# Mutating a minibinder against a RidA family protein

The target was a RidA family protein from Bacteroidota.

Target sequence: MTRINHKNPENLFDPTPYAFCHSTHTMSPGRFIFISGQSGGQDLEHTLSNNFKTQVHYALINLKTVLDDNNLAPEDVLKITVLIVDHNEDKLKIWTEEMKEIWKNQKYPASTLIPVPRLALDNMLIEVDAIAFKAEK

Starting 91-residue minibinder: GIDVDALSDEEAIALFESFEALADAAEASDDPAARRAELIDQIFELPGHTRYLARLVRLAKADPELMRRLRSFGERLTPGFARDIEFRARQ

Backbone model:
């Protein structure tokens, strides 16, 4: 069970069509898990597709892999930072649709999306950084 | 294009079978890695591909042969694709 509250003030726009919430806070003692930015790497050799949609999908699969390794679920993520090379609104739509498929219960993390000119490696088009919370029993 | 949300269950399975055929063609080609990369991108360009994969896994939970085929397909593509199938199968 998550020990996280997702809060959207009534006097701010509804962020759920964009797959985020205005804030998260913890409800009980626990541990914070800081998750390194995940790329769209497909395999152990870090193969990157030239296709943005493909990289988004794999970046989120890689994030889920780290969450699973920590016995966490997507709703345990407090905050994400999304870095997108040459961002535009078509890429925003691609991103939000993938987010909605993973956070089906609409308990979205707080989020900042940052357009960047380049990431760590050539042809790296997206990176997803996350902070998650594991409640004590 | 294809509207994955409007497909019947039979049509969704038929679409999967067309992707299996493309994977077979890729393996038989003169450049299997390039053809596989093209197939992967084609799948992820499909509008609603995440909902489509979720639907296939749901159908496969009730059909062990379909589940075996889906897992085999994922392993033929990439480790990431195979992990996605396993995450969905556990849900």
């Amino acid at each position: 069970m998550t020990r996280i509250n997702h809060k959207n003030p009534e006097n701010l726009f509804d962020p759920t069509p964009y797959a985020f919430c205005h804030s998260t806070h913890t409800m009980s003692p626990g541990r914070f898990i800081f998750i390194s930015g995940q790329s769209g790497g497909q395999d152990l050799e870090h193969t990157l597709s030239n296709n943005f949609k493909t990289q988004v999908h794999y970046a989120l699969i890689n994030l889920k892999t780290v969450l699973d390794d920590n016995n966490l679920a997507p709703e345990d993520v407090l905050k994400i930072t999304v870095l997108i090379v040459d961002h535009n609104e078509d890429k925003l739509k691609i991103w939000t649709e993938e987010m909605k498929e993973i956070w089906k219960n609409q308990k979205y993390p707080a989020s900042t999306l940052i357009p960047v000119p380049r990431l760590a490696l050539d042809n790296m088009l997206i990176e997803v950084d996350a902070i998650a919370f594991k409640a004590e029993k | 294009g294809i509207d994955v949300d409007a497909l019947s269950d039979e049509e969704a399975i038929a679409l999967f079978e067309s992707f299996e055929a493309l994977a077979d063609a890729a393996e038989a080609s003169d450049d299997p890695a390039a053809r596989r990369a093209e197939l992967i991108d084609q799948i992820f360009e499909l509008p609603g591909h995440t909902r489509y994969l979720a639907r296939l896994v749901r159908l496969a939970k009730a059909d062990p042969e379909l589940m075996r085929r889906l897992r085999s397909f994922g392993e033929r593509l990439t480790p990431g694709f195979a992990r996605d199938i396993e995450f969905r199968a556990r849900q």

All structures and binding outcomes here were computed, not measured.

## 1. D84G + R90N

In the starting design, our first baseline, binder D84 hydrogen-bonded to target H57, touched I61 and formed a salt bridge with K64. Binder R90 paired with target D68. With D84G + R90N, the binder was expected to bind less tightly, and it could not be placed reliably. Losing the charge pairs may explain this, though glycine can also destabilize a helix, and neither mutation could be blamed individually.

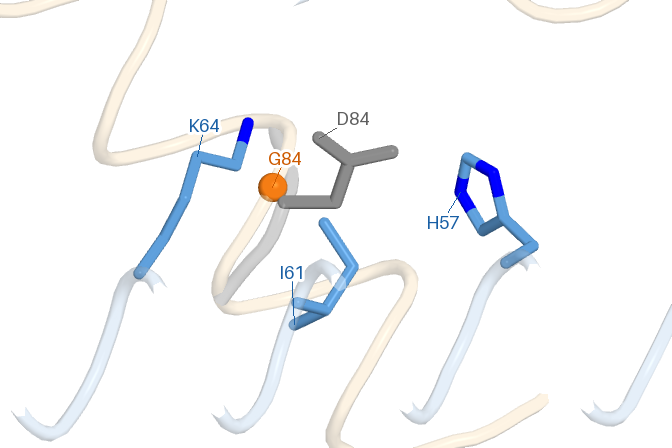
D84G laid onto the earlier pose beside target H57, I61 and K64, with the old side chain gray, the new one orange and target residues blue. These views use one predicted model apiece and draw its polar contacts as dashes; only those that persist from model to model count as bonds in the text.

## 2. F87L

Binder F87 rested against target K64, T65 and D68. The F87L variant showed reduced predicted binding, with an uncertain pose. Leucine probably covered this stretch of target helix less well than a broad, flat ring.

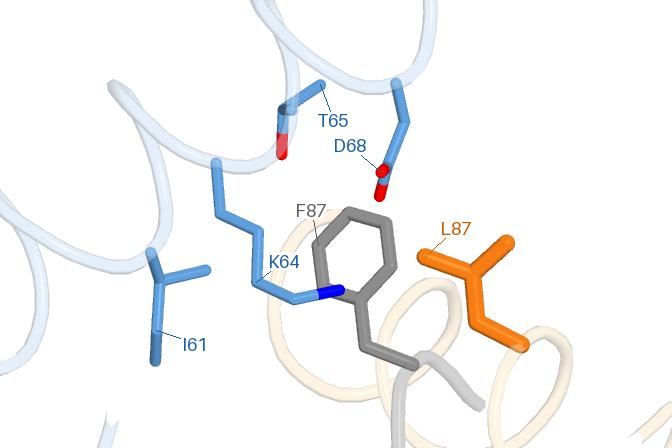
F87L with target I61, K64, T65 and D68.

## 3. F44R + R90I

Binder F44 nestled against target T54, H57 and Y58, while binder R90 bridged to D68. The computed call for F44R + R90I was a loss, and no dependable pose emerged. A long, charged arginine may have suited the ring's niche poorly, but the missing R90 salt bridge could also have been responsible.

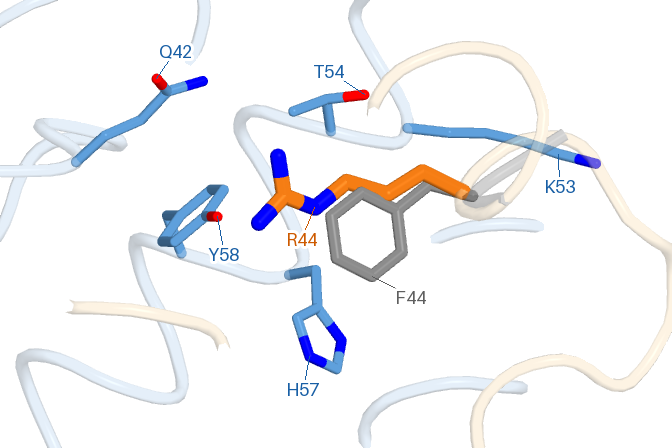
F44R laid onto the earlier pose near target T54, H57 and Y58.

## 4. A37Q

Binder A37, on helix 2, had no consistent contact with the target. Predicted affinity with A37Q was a large improvement over the baseline. The glutamine hydrogen-bonded to target Q42 and leaned against S49, apparently reaching a polar loop that alanine was too short to engage. This design became the baseline.

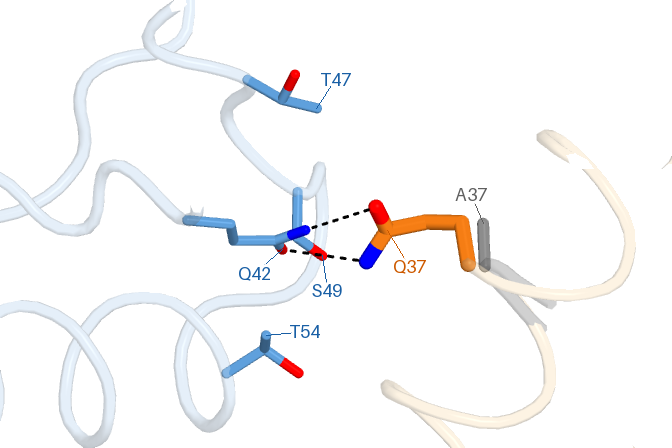
A37Q with target Q42, T47, S49 and T54.

## 5. Q37E

Q37E put an acid in place of the binder amide that contacted target Q42 and S49. The change hurt modelled binding badly and left the pose uncertain. Glutamate has nearly the same shape as glutamine, so the likely problem was its negative charge or its inability to donate a side-chain hydrogen bond. Q37 stayed.

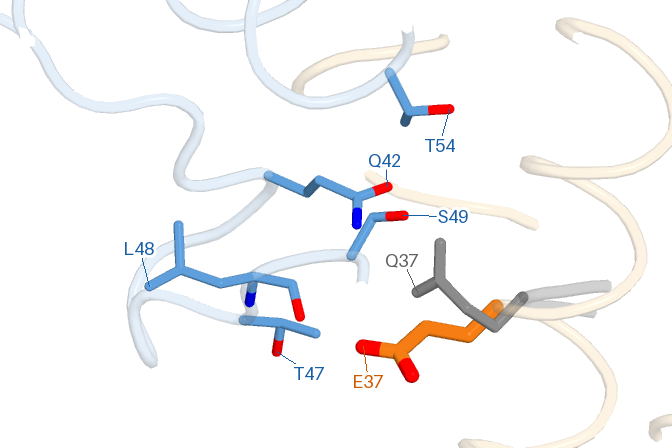
Q37E with target Q42, T47, S49 and T54.

## 6. F44H

Binder F44 still lay against target T54, H57 and Y58. In our computational screen, F44H was predicted to strengthen binding. Histidine kept those contacts and added a hydrogen bond to Y58, suggesting that the niche welcomed a ring with a polar edge.

Nearby, binder T78 traded its hydrogen bond to target Y58 for one to the Q42 backbone. Binder H49 settled against target H57, and binder F81 against Y58. F44H joined the baseline.

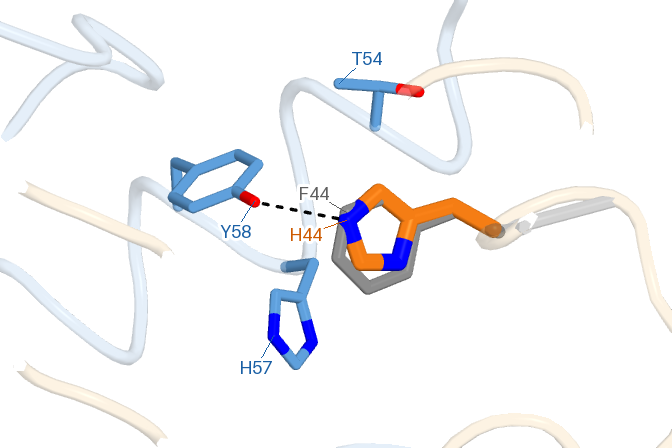
F44H with target T54, H57 and Y58.

## 7. F81Y

Binder F81 now touched target Y58. With F81Y, the binder was expected to bind about as tightly. The tyrosine only grazed Y58, binder I40 picked up a contact with target Q42, and binder H49 lost its contact with H57. The added hydroxyl seemed to offer no net benefit, so F81 stayed.

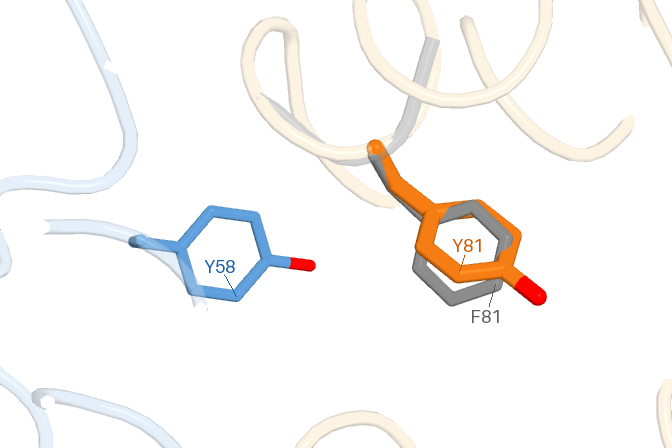
F81Y with target Y58.

## 8. F87L

F87L was tried on the updated baseline, where the binder's ring still covered target K64, T65 and D68. The variant showed sharply reduced predicted binding and had no trustworthy pose. The gains on helix 2 apparently could not make up for losing this ring on helix 5.

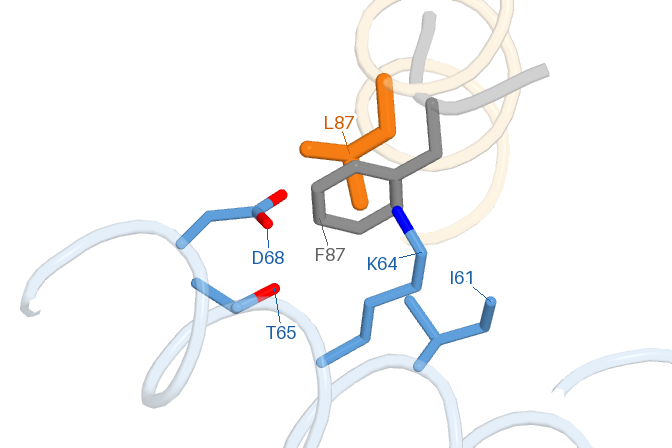
F87L with target I61, K64, T65 and D68.

## 9. F81K

F81K swapped the binder ring beside target Y58 for a flexible, positive side chain. The computed call was a heavy loss, with the binder's placement unresolved. Since tyrosine had been tolerated with little target contact, an aromatic ring here may have mattered for supporting the binder's own structure.

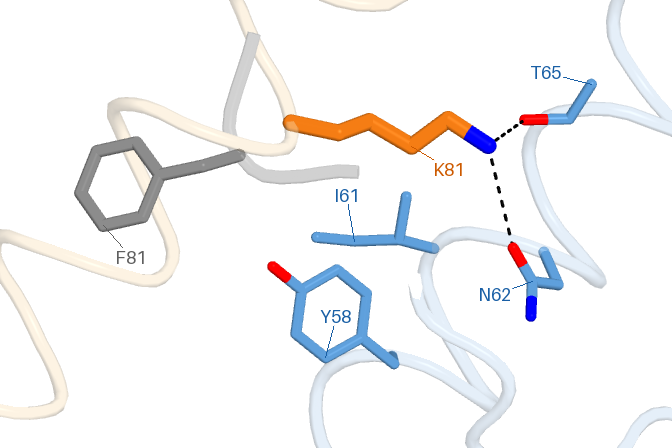
F81K with target Y58, I61, N62 and T65.

## 10. H49D + T50N

On helix 3, binder H49 touched target H57 and hydrogen-bonded to E98, while binder T50 rested against E101. Predicted affinity with H49D + T50N improved on the baseline.

D49 formed a salt bridge with target K53, which lost its pairing with binder E45. N50 took over the hydrogen bonding to target E98 and stayed against E101. The backbone of binder H44 also gained a hydrogen bond to K53, and binder R83 a contact with T65. This rearranged network presumably outweighed the cost of placing D49 near the negative E98. Neither mutation was tested alone, and both entered the baseline.

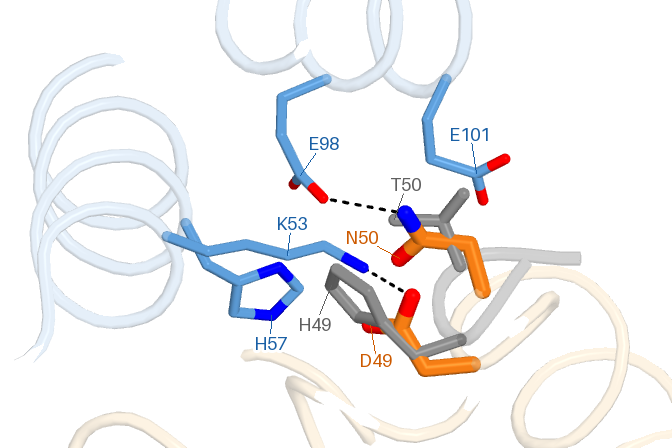
H49D + T50N with target K53, H57, E98 and E101.

## 11. P79E

Binder P79, at the start of helix 5, sat against target D43. The P79E change was roughly neutral for modelled binding. Glutamate kept the contact but brought like charges together. The contacts did not explain why this cost so little, and P79 was retained.

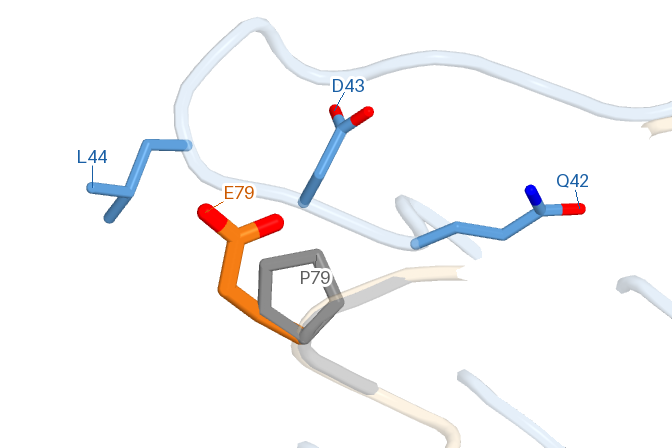
P79E with target Q42, D43 and L44.

## 12. D41Q

Binder D41 hydrogen-bonded to target S49 and T54 and touched N51. In our computational screen, D41Q was predicted to weaken binding. Glutamine kept only the N51 contact, binder Q37 shifted from target S49 to T47, and binder E45 fitted less closely against N51. The short carboxylate had probably been well placed to accept hydrogen bonds from the serine and threonine hydroxyls, so it stayed.

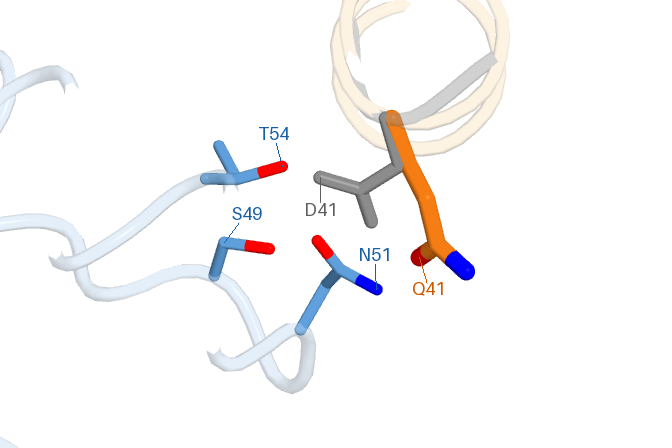
D41Q with target S49, N51 and T54.

## 13. D49E

Binder D49 paired with target K53 while lying near E98. With D49E, the binder was expected to bind less tightly. The salt bridge disappeared, but the unfavorable proximity to E98 remained. One extra methylene apparently moved the charge away from its partner, and D49 was kept.

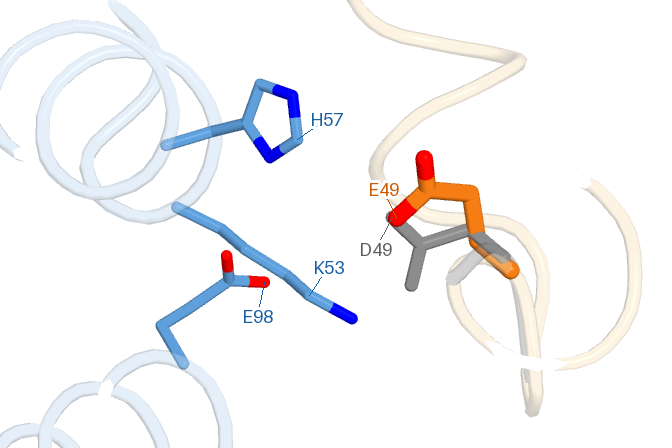
D49E with target K53, H57 and E98.

## 14. I40L

Binder I40 lay against target Y58. The I40L variant showed essentially unchanged predicted binding. Leucine reached target Q42 and T54 as well as Y58, and binder Q37 gained a hydrogen bond to S49. The extra contacts brought no clear advantage, suggesting that either hydrophobic shape would do. I40 remained.

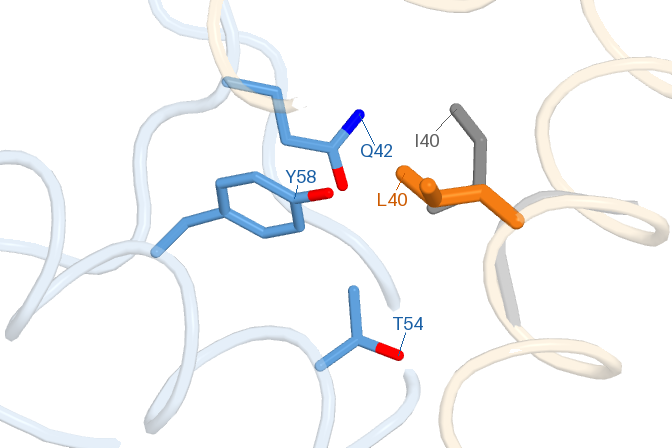
I40L with target Q42, T54 and Y58.

## 15. E45Q

Binder E45 rested against target N51 and hydrogen-bonded to it. The computed call for E45Q was no real change. Glutamine merely brushed N51 and K53, and binder D41 lost its contact with N51. These interactions probably contributed little, and the baseline kept E45.

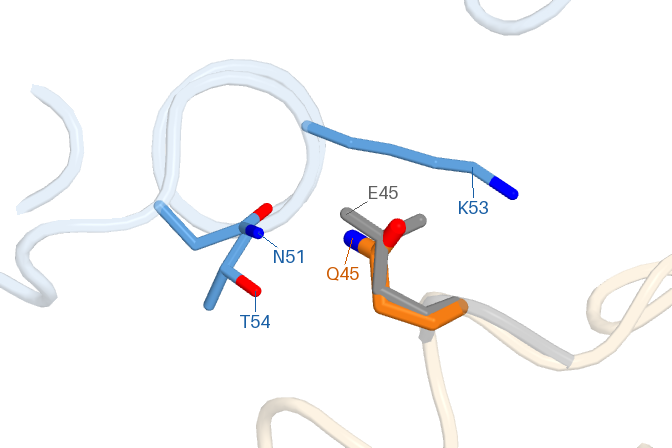
E45Q with target N51, K53 and T54.

## 16. R83K

Binder R83 hydrogen-bonded to target N62 and T65. Predicted affinity with R83K hardly departed from the baseline. Lysine lost the hydrogen bonds but lay along I61 and T65, so a long, positive side chain may have been enough here. R83 stayed.

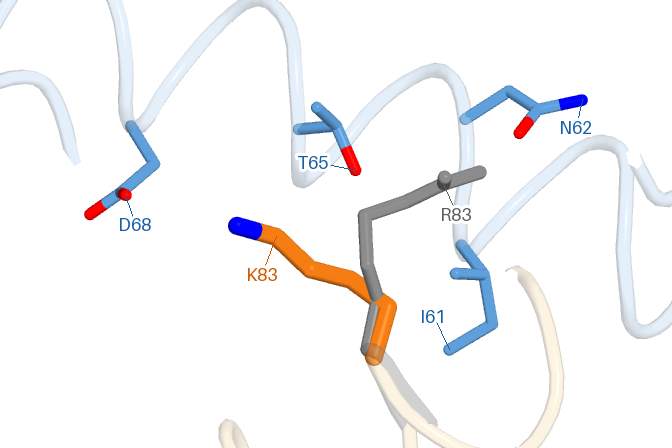
R83K with target I61, N62, T65 and D68.

## 17. D84H

Binder D84 hydrogen-bonded to target H57 and touched I61. The D84H change hurt modelled binding. Histidine preserved both interactions and pressed against H57, but binder F87 lost contact with target D68, and binder E45 loosened against N51. The bulkier ring may have nudged the binder out of position. Losing a negative charge near target K64 could also have mattered, and D84 was kept.

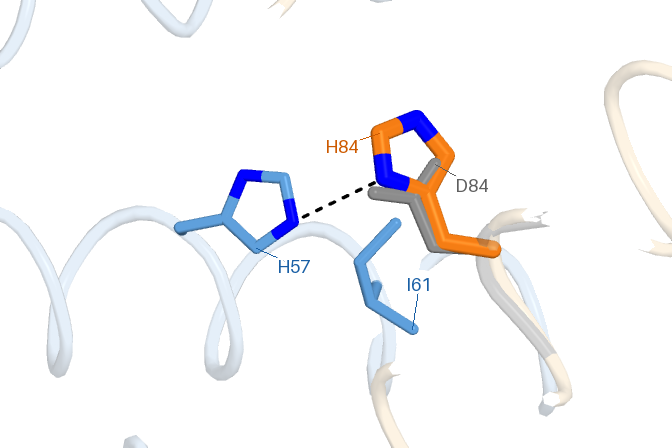
D84H with target H57 and I61.

## The final design

The best design was the one from step 10, carrying A37Q + F44H + H49D + T50N. It was predicted to bind far better than the starting design, with a confidently modelled interface.

Final sequence: GIDVDALSDEEAIALFESFEALADAAEASDDPAARRQELIDQIHELPGDNRYLARLVRLAKADPELMRRLRSFGERLTPGFARDIEFRARQ

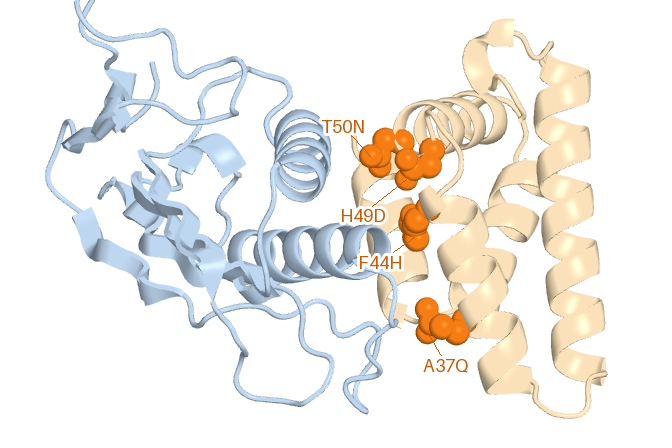
The final complex, with the target pale blue, the binder pale orange and the side chains that differ from the start as orange spheres.

## What this target wants

On binder helix 2, the predictions favor precisely placed polar groups: a neutral amide at 37 for target Q42 and S49, a short acid at 41 for S49 and T54, and a polar ring at 44 against T54, H57 and Y58. On helix 3, they favor D49 and N50 together, facing target K53, E98 and E101.

On helix 5, they favor aromatic rings at 81 and 87, the latter covering the target helix from I61 to D68, and a compact acid at 84 beside target H57. Binder R90 paired with target D68, but its own contribution was never isolated. Positions 40, 45, 79 and 83 each tolerated the one substitution tried.

The predictions argue against an acid at 37, lysine at 81, leucine at 87, and longer or bulkier replacements for the aspartates at 41, 49 and 84. At those aspartates, they favor the right reach over a side chain that simply offers more surface.